Interface edits in a nanobody designed against a HicA family toxin

The starting design was a 120-residue nanobody modelled against a bacterial HicA family toxin from a type II toxin-antitoxin system. It lay mainly across the target's strands, touching them with all three CDR loops and part of its framework. All structures and binding effects described here are computed predictions, not experimental observations.

Target sequence: MARLKPLPFREIKRRLELKGFVEASQRGSHVKFIRRSLTSIDTVVVPKKTEVPVGTLRSILSQAHIRPEDWDRLE

Starting nanobody: QLQLVESGGGLVQPGGSLRLSCEASGFSVSDNDMAWYRQAPGKQRELVAFILFNDFIVYADSVKGRFTISRDNAKNTVYLQMNSLRPEDTAIYYCAKQDEDEHGRQSFYWGKGTPVTVSS

Numbering runs sequentially along each chain, not by an antibody scheme, and residues belong to the nanobody unless assigned to the target. In CDR1, Asp33 formed a salt bridge with target Lys32. CDR2 laid hydrophobic side chains over target Ala24, Ile34 and their neighbors, while Asn54 hydrogen-bonded to the backbone of target Ala24. CDR3 reached target His30, Lys32, Thr43, Val45 and Gln63, and framework Asp61 paired with target Arg36.

The first mutant had lysine in place of Phe56, alanine in place of Glu100 and asparagine in place of His103, and it scored below the starting design. Lys56 still touched target Ala24 but lost the ring's contact with target Ile34, and Ala100 could not keep the hydrogen bond to target His30. Position 103 remained peripheral. Either loss may have mattered.

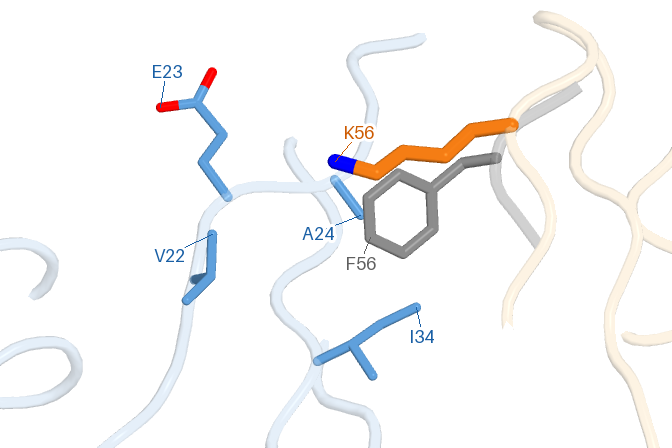
Lysine (orange) in place of Phe56 (gray), with target residues including Ala24 and Ile34 in blue. In every panel, a dashed line is a polar contact in that particular model; only those that persist from model to model count as bonds in the text.

Predicted affinity increased with glutamate in place of Phe53, leucine in place of Gly104 and isoleucine in place of Arg105, and this mutant became the current lead. Glu53 exchanged aromatic packing for a salt bridge with target Arg27. Where glycine had hardly made contact, Leu104 rested against target His30, Val45 and Pro47, and its backbone hydrogen-bonded to target Gln63, against which Ile105 also settled. The framework gained contacts with target Thr39 and Ser40, although a few others were lost.

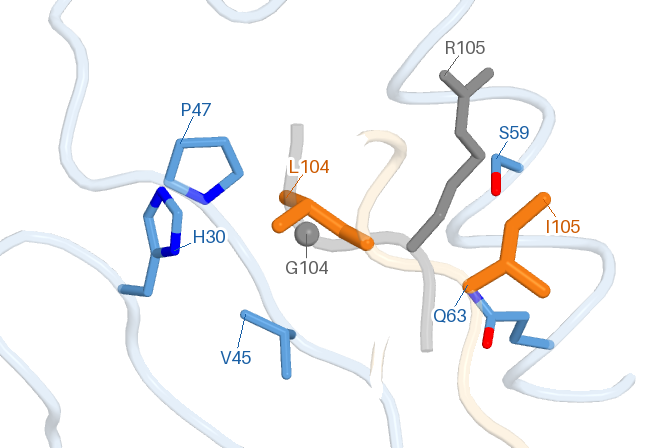
Leucine in place of Gly104 and isoleucine in place of Arg105, beside target His30, Val45, Pro47 and Gln63.

A mutant with valine in place of Leu52, serine in place of Glu53 and aspartate in place of Gln98 scored far below the current lead. The shorter Val52 no longer reached target Ile34, Ser53 lost the salt bridge, and Asn54 lost its bond to the target backbone. Asp98 traded hydrogen bonds to target Lys32 and Thr43 for a salt bridge with that lysine, apparently too little compensation.

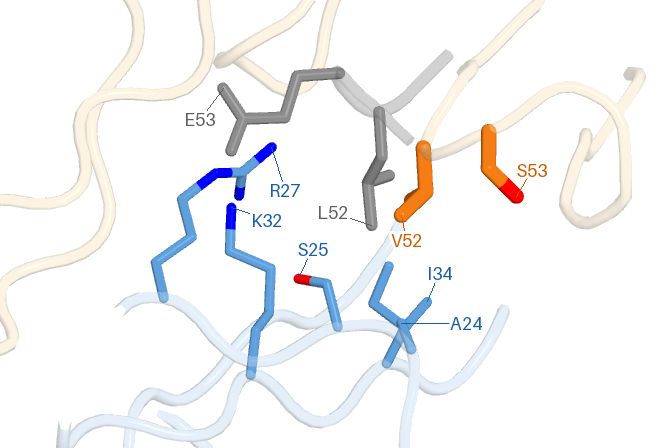
Valine in place of Leu52 and serine in place of Glu53, near target Ala24, Arg27 and Ile34.

The calculation strongly disfavored glutamate in place of Asp33 together with tyrosine in place of His103. It could not place this mutant reliably, so the new contacts were unknown. A longer acid may have fitted poorly against target Lys32, or tyrosine may have crowded a site where histidine only grazed target Ser59.

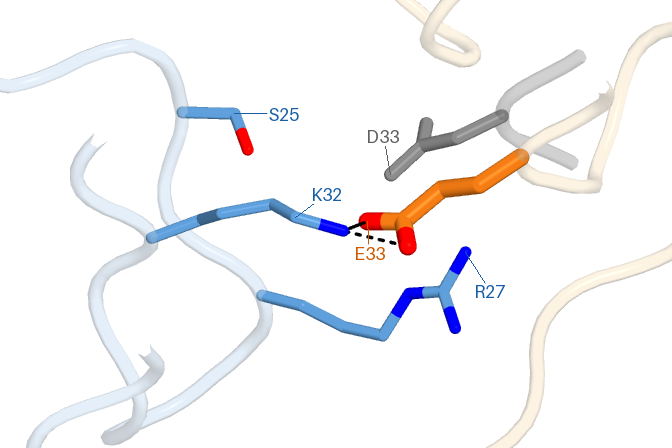
Glutamate in place of Asp33, with target Ser25, Arg27 and Lys32.

With phenylalanine back in place of Glu53, computed binding went up, giving a new lead. The ring lay against target Ser25 and Arg27, and Asn54 gained contact with the same serine. Packing thus seemed to suit this site better than a salt bridge, which must compete with water. The reversal also pointed to the pair Leu104 and Ile105 as the source of the earlier gain.

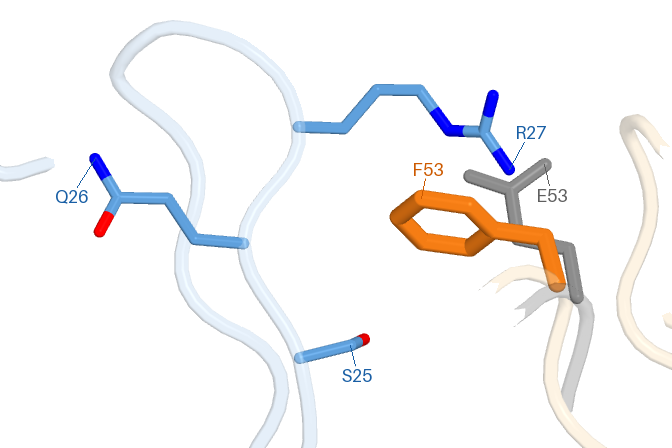
Phenylalanine in place of Glu53, beside target Ser25, Gln26 and Arg27.

Tyrosine in place of Leu52, leucine in place of Phe53 and aspartate in place of Gln98 were together expected to hurt. Tyr52 added contact with target Lys32, but Leu53 no longer reached target Arg27. Asp98 again gained a salt bridge at the cost of the bond to target Thr43, and Gln106 lost its bond to that threonine's backbone. New CDR1 contacts apparently did not offset these losses.

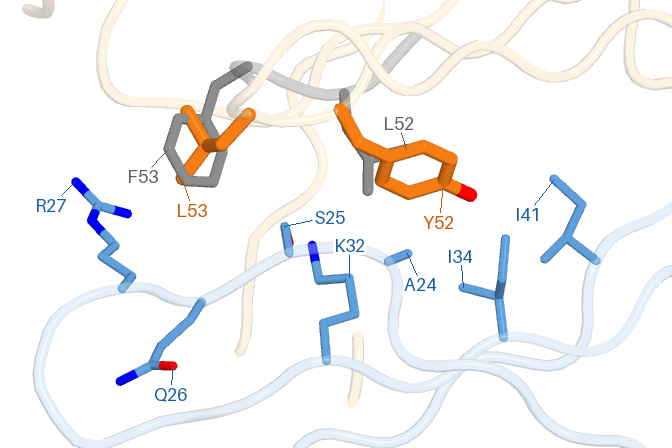
Tyrosine in place of Leu52 and leucine in place of Phe53, near target Ala24, Ser25, Arg27 and Lys32.

Predicted affinity decreased sharply with serine in place of Leu52, arginine in place of Phe56 and glutamine in place of Tyr59. Ser52 touched target Ser25 instead of target Ala24 and Ile34, and Asn54 lost its hydrogen bond. Arg56 bonded to the backbone of target Glu23, while position 59 stayed marginal. Losing hydrophobic cover may have unsettled CDR2.

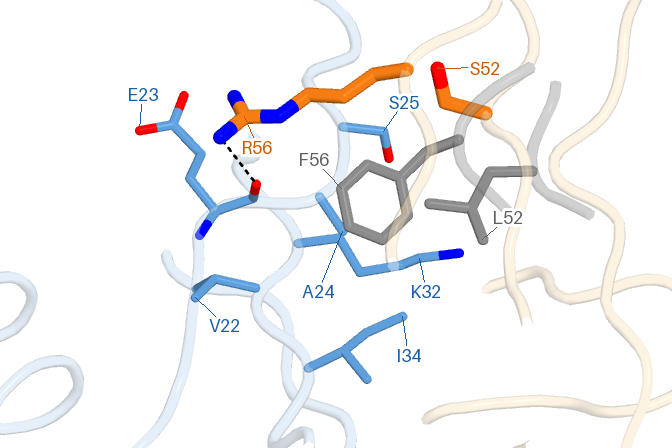
Arginine in place of Phe56 and serine in place of Leu52, with target Glu23, Ala24, Ser25 and Ile34.

The next mutant, with glutamine in place of Asp31 and phenylalanine in place of Asn54, scored below the current lead. Position 31 kept its bond to target Arg27, which used the nanobody's backbone. Phe54, lacking an amide, could not bond to the backbone of target Ala24 and found no stable contact, making it the likelier cause.

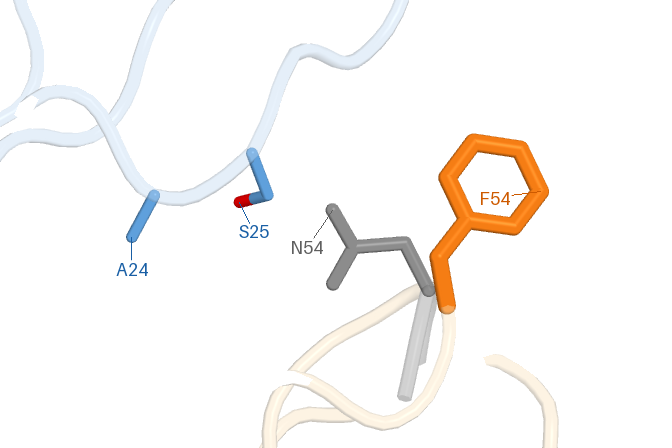
Phenylalanine in place of Asn54, near target Ala24 and Ser25.

Computed binding went down steeply with tryptophan in place of Tyr59, histidine in place of Glu100 and alanine in place of Ile105. His100 stayed against target Val45 but lost the hydrogen bond to target His30, and the backbone of Gln106 let go of target Gln63. Positions 59 and 105 made only light contact before and after, so any effect there was probably indirect.

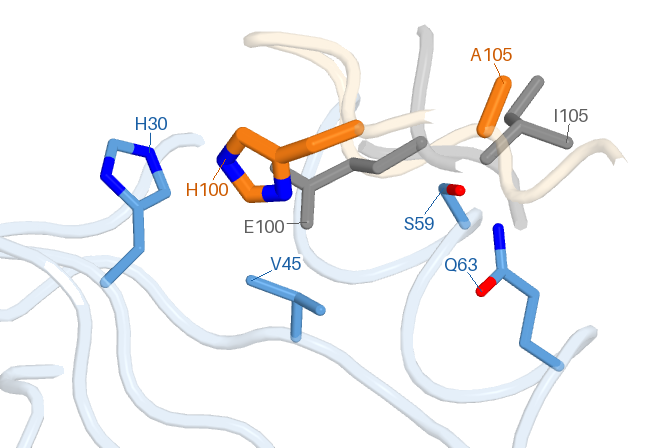
Histidine in place of Glu100 and alanine in place of Ile105, with target His30, Val45 and Gln63.

Aspartate in place of Tyr59 left predicted affinity about the same and was not kept. A glancing contact with target Arg36 became a hydrogen bond from the nanobody's backbone, and neither side chain appeared to contribute much.

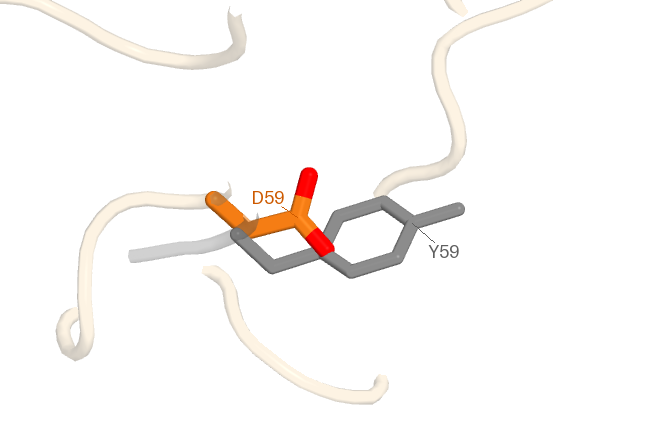
Aspartate in place of Tyr59, with no target residue close enough to draw.

A mutant with threonine in place of Ser28 scored about level with the current lead and was set aside. Neither residue held a contact with the target, and an added salt bridge between Asp33 and target Arg27 brought no evident benefit.

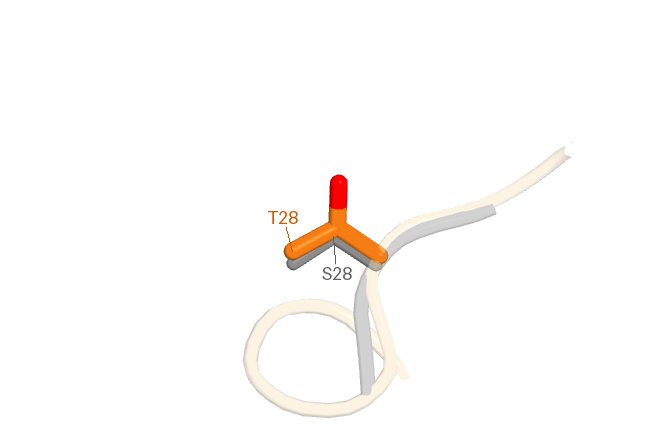
Threonine in place of Ser28, with no target residue close enough to draw.

The calculation favored lysine in place of Phe56 combined with tryptophan in place of Phe108, and both were carried forward. Lys56 preserved contact with target Ala24, presumably through its hydrocarbon stem, and the larger Trp108 just brushed target Ile41. Several contacts disappeared elsewhere, including that of Leu52 with target Ile34. The contacts did not explain the gain, and neither edit could be credited alone.

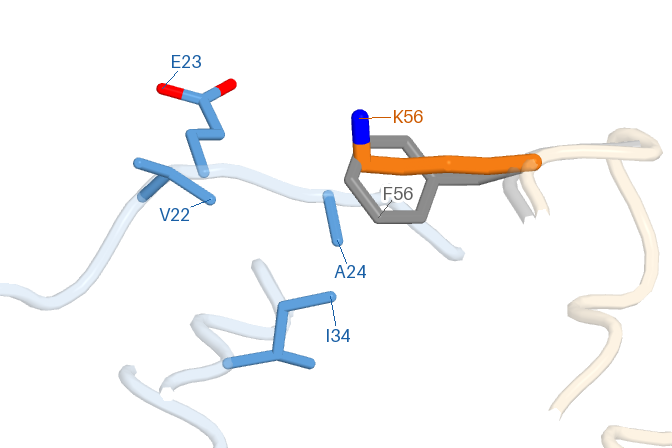
Lysine in place of Phe56, beside target Val22, Glu23, Ala24 and Ile34.

Serine in place of Asp31 with histidine in place of Leu52 was expected to hurt considerably. The backbone bond to target Arg27 and the contact with target Ala24 both survived, leaving no clear explanation. The polar histidine may have suited that nonpolar spot poorly, or removing an acid near target Arg27 may have been costly.

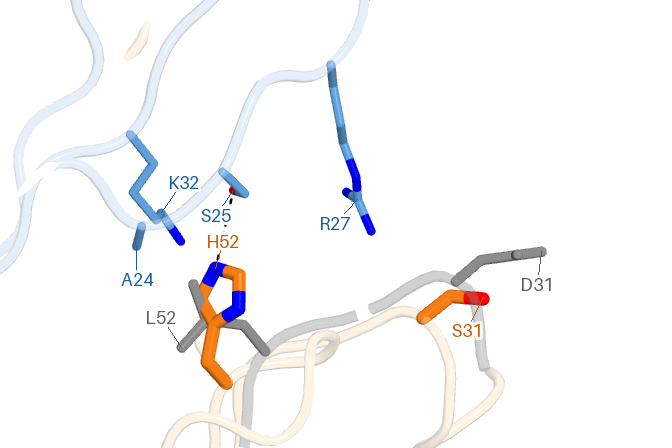
Histidine in place of Leu52 and serine in place of Asp31, near target Ala24, Arg27 and Lys32.

With asparagine in place of Phe50 and glutamate in place of Gln98, the mutant scored far below the current lead. No dependable binding arrangement emerged. Phe50 had covered target Ile41 and Thr43, and Gln98 had hydrogen-bonded to target Lys32 and Thr43, so the edits may have disturbed the same patch.

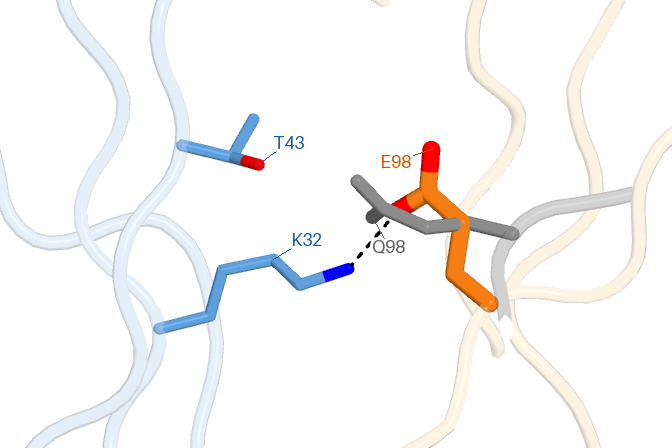
Glutamate in place of Gln98, with target Lys32 and Thr43.

Computed binding was essentially unchanged by arginine in place of Gln98, and glutamine was retained. Arg98 kept the hydrogen bond to target Thr43 but not that to target Lys32. New contacts from Gln106 to target Thr43 and from Trp108 to target Ile41 may have balanced the loss.

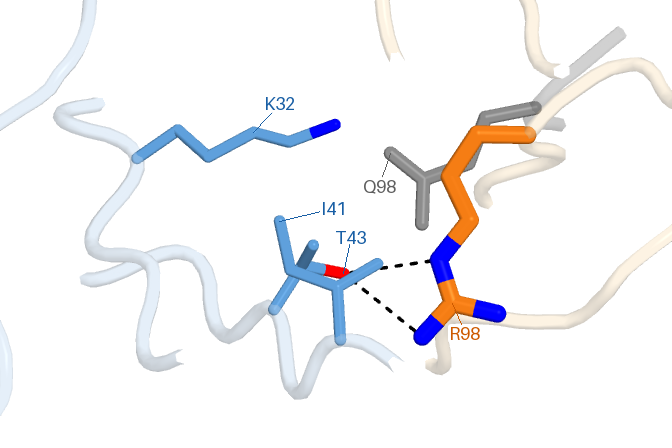
Arginine in place of Gln98, beside target Lys32, Ile41 and Thr43.

Isoleucine in place of Leu52, glutamate in place of Asn54 and alanine in place of Val58 together decreased predicted affinity greatly. Ile52 still met target Ala24, but Glu54 lost the bond to that residue's backbone, and the small Ala58 scarcely reached target Arg36 and Ile41. CDR2 thus appeared to lose two supports at once.

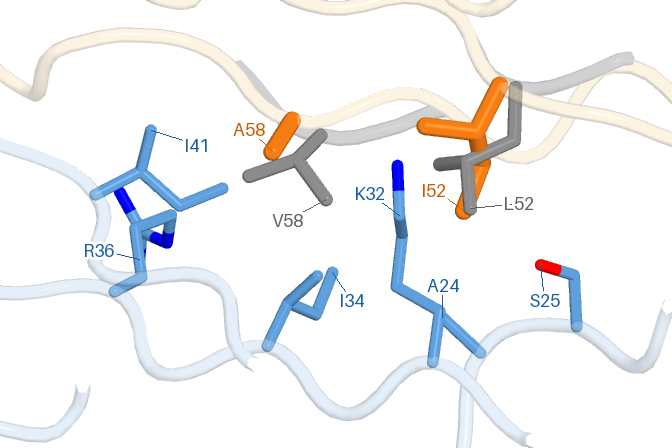
Isoleucine in place of Leu52 and alanine in place of Val58, near target Ala24, Arg36 and Ile41.

A mutant with proline in place of Asp33 and phenylalanine in place of Asn54 was heavily disfavored by the calculation. Both the salt bridge to target Lys32 and the bond to the backbone of target Ala24 vanished, and Leu52 and Phe53 lost some of their former packing. Phe54 had accompanied a smaller decline earlier, suggesting an added cost from proline, although the backgrounds differed.

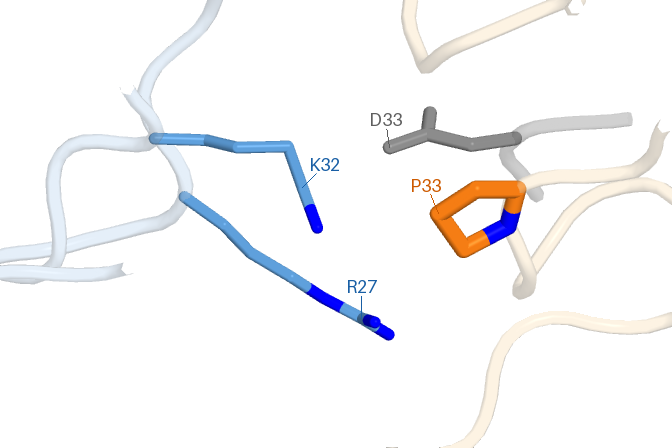
Proline in place of Asp33, with target Arg27 and Lys32.

The best design overall carried lysine in place of Phe56, leucine in place of Gly104, isoleucine in place of Arg105 and tryptophan in place of Phe108. It scored far above the starting design, and its interface was predicted with confidence.

Final nanobody: QLQLVESGGGLVQPGGSLRLSCEASGFSVSDNDMAWYRQAPGKQRELVAFILFNDKIVYADSVKGRFTISRDNAKNTVYLQMNSLRPEDTAIYYCAKQDEDEHLIQSWYWGKGTPVTVSS

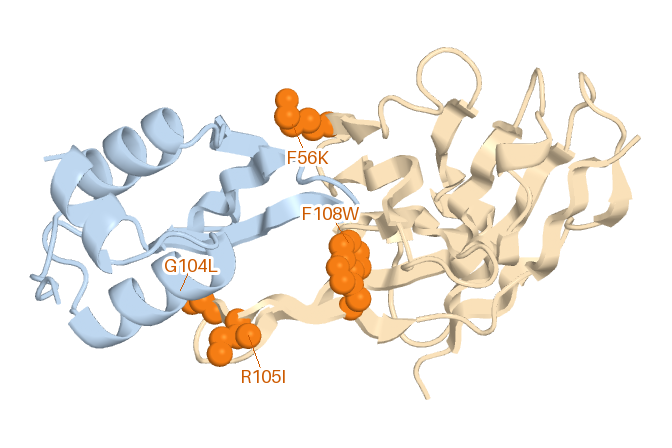
The whole final complex, with the target in pale blue, the nanobody in pale orange and the side chains that differ from the start as orange spheres.

Against this target, the predictions favored hydrophobic packing across the strands, held by a few polar contacts. Phenylalanine at 53 was preferred to glutamate beside target Ser25 and Arg27, and Leu104 with Ile105 was favored at the patch formed by target His30, Val45, Pro47 and Gln63. Every lead kept nonpolar Phe50, Leu52 and Val58, the short acid Asp33 facing target Lys32, and the amide of Asn54 at the backbone of target Ala24. Lys56 and Trp108 were supported only as a pair. Position 98 accepted glutamine or arginine, both of which bonded to target Thr43, and positions 28 and 59 tolerated the single edits tried. The predictions argued against small or polar replacements at 50, 52 and 58, acids at 98, and replacing Asp33, Asn54 or Glu100, although each of these cautions rested on mutants with several edits.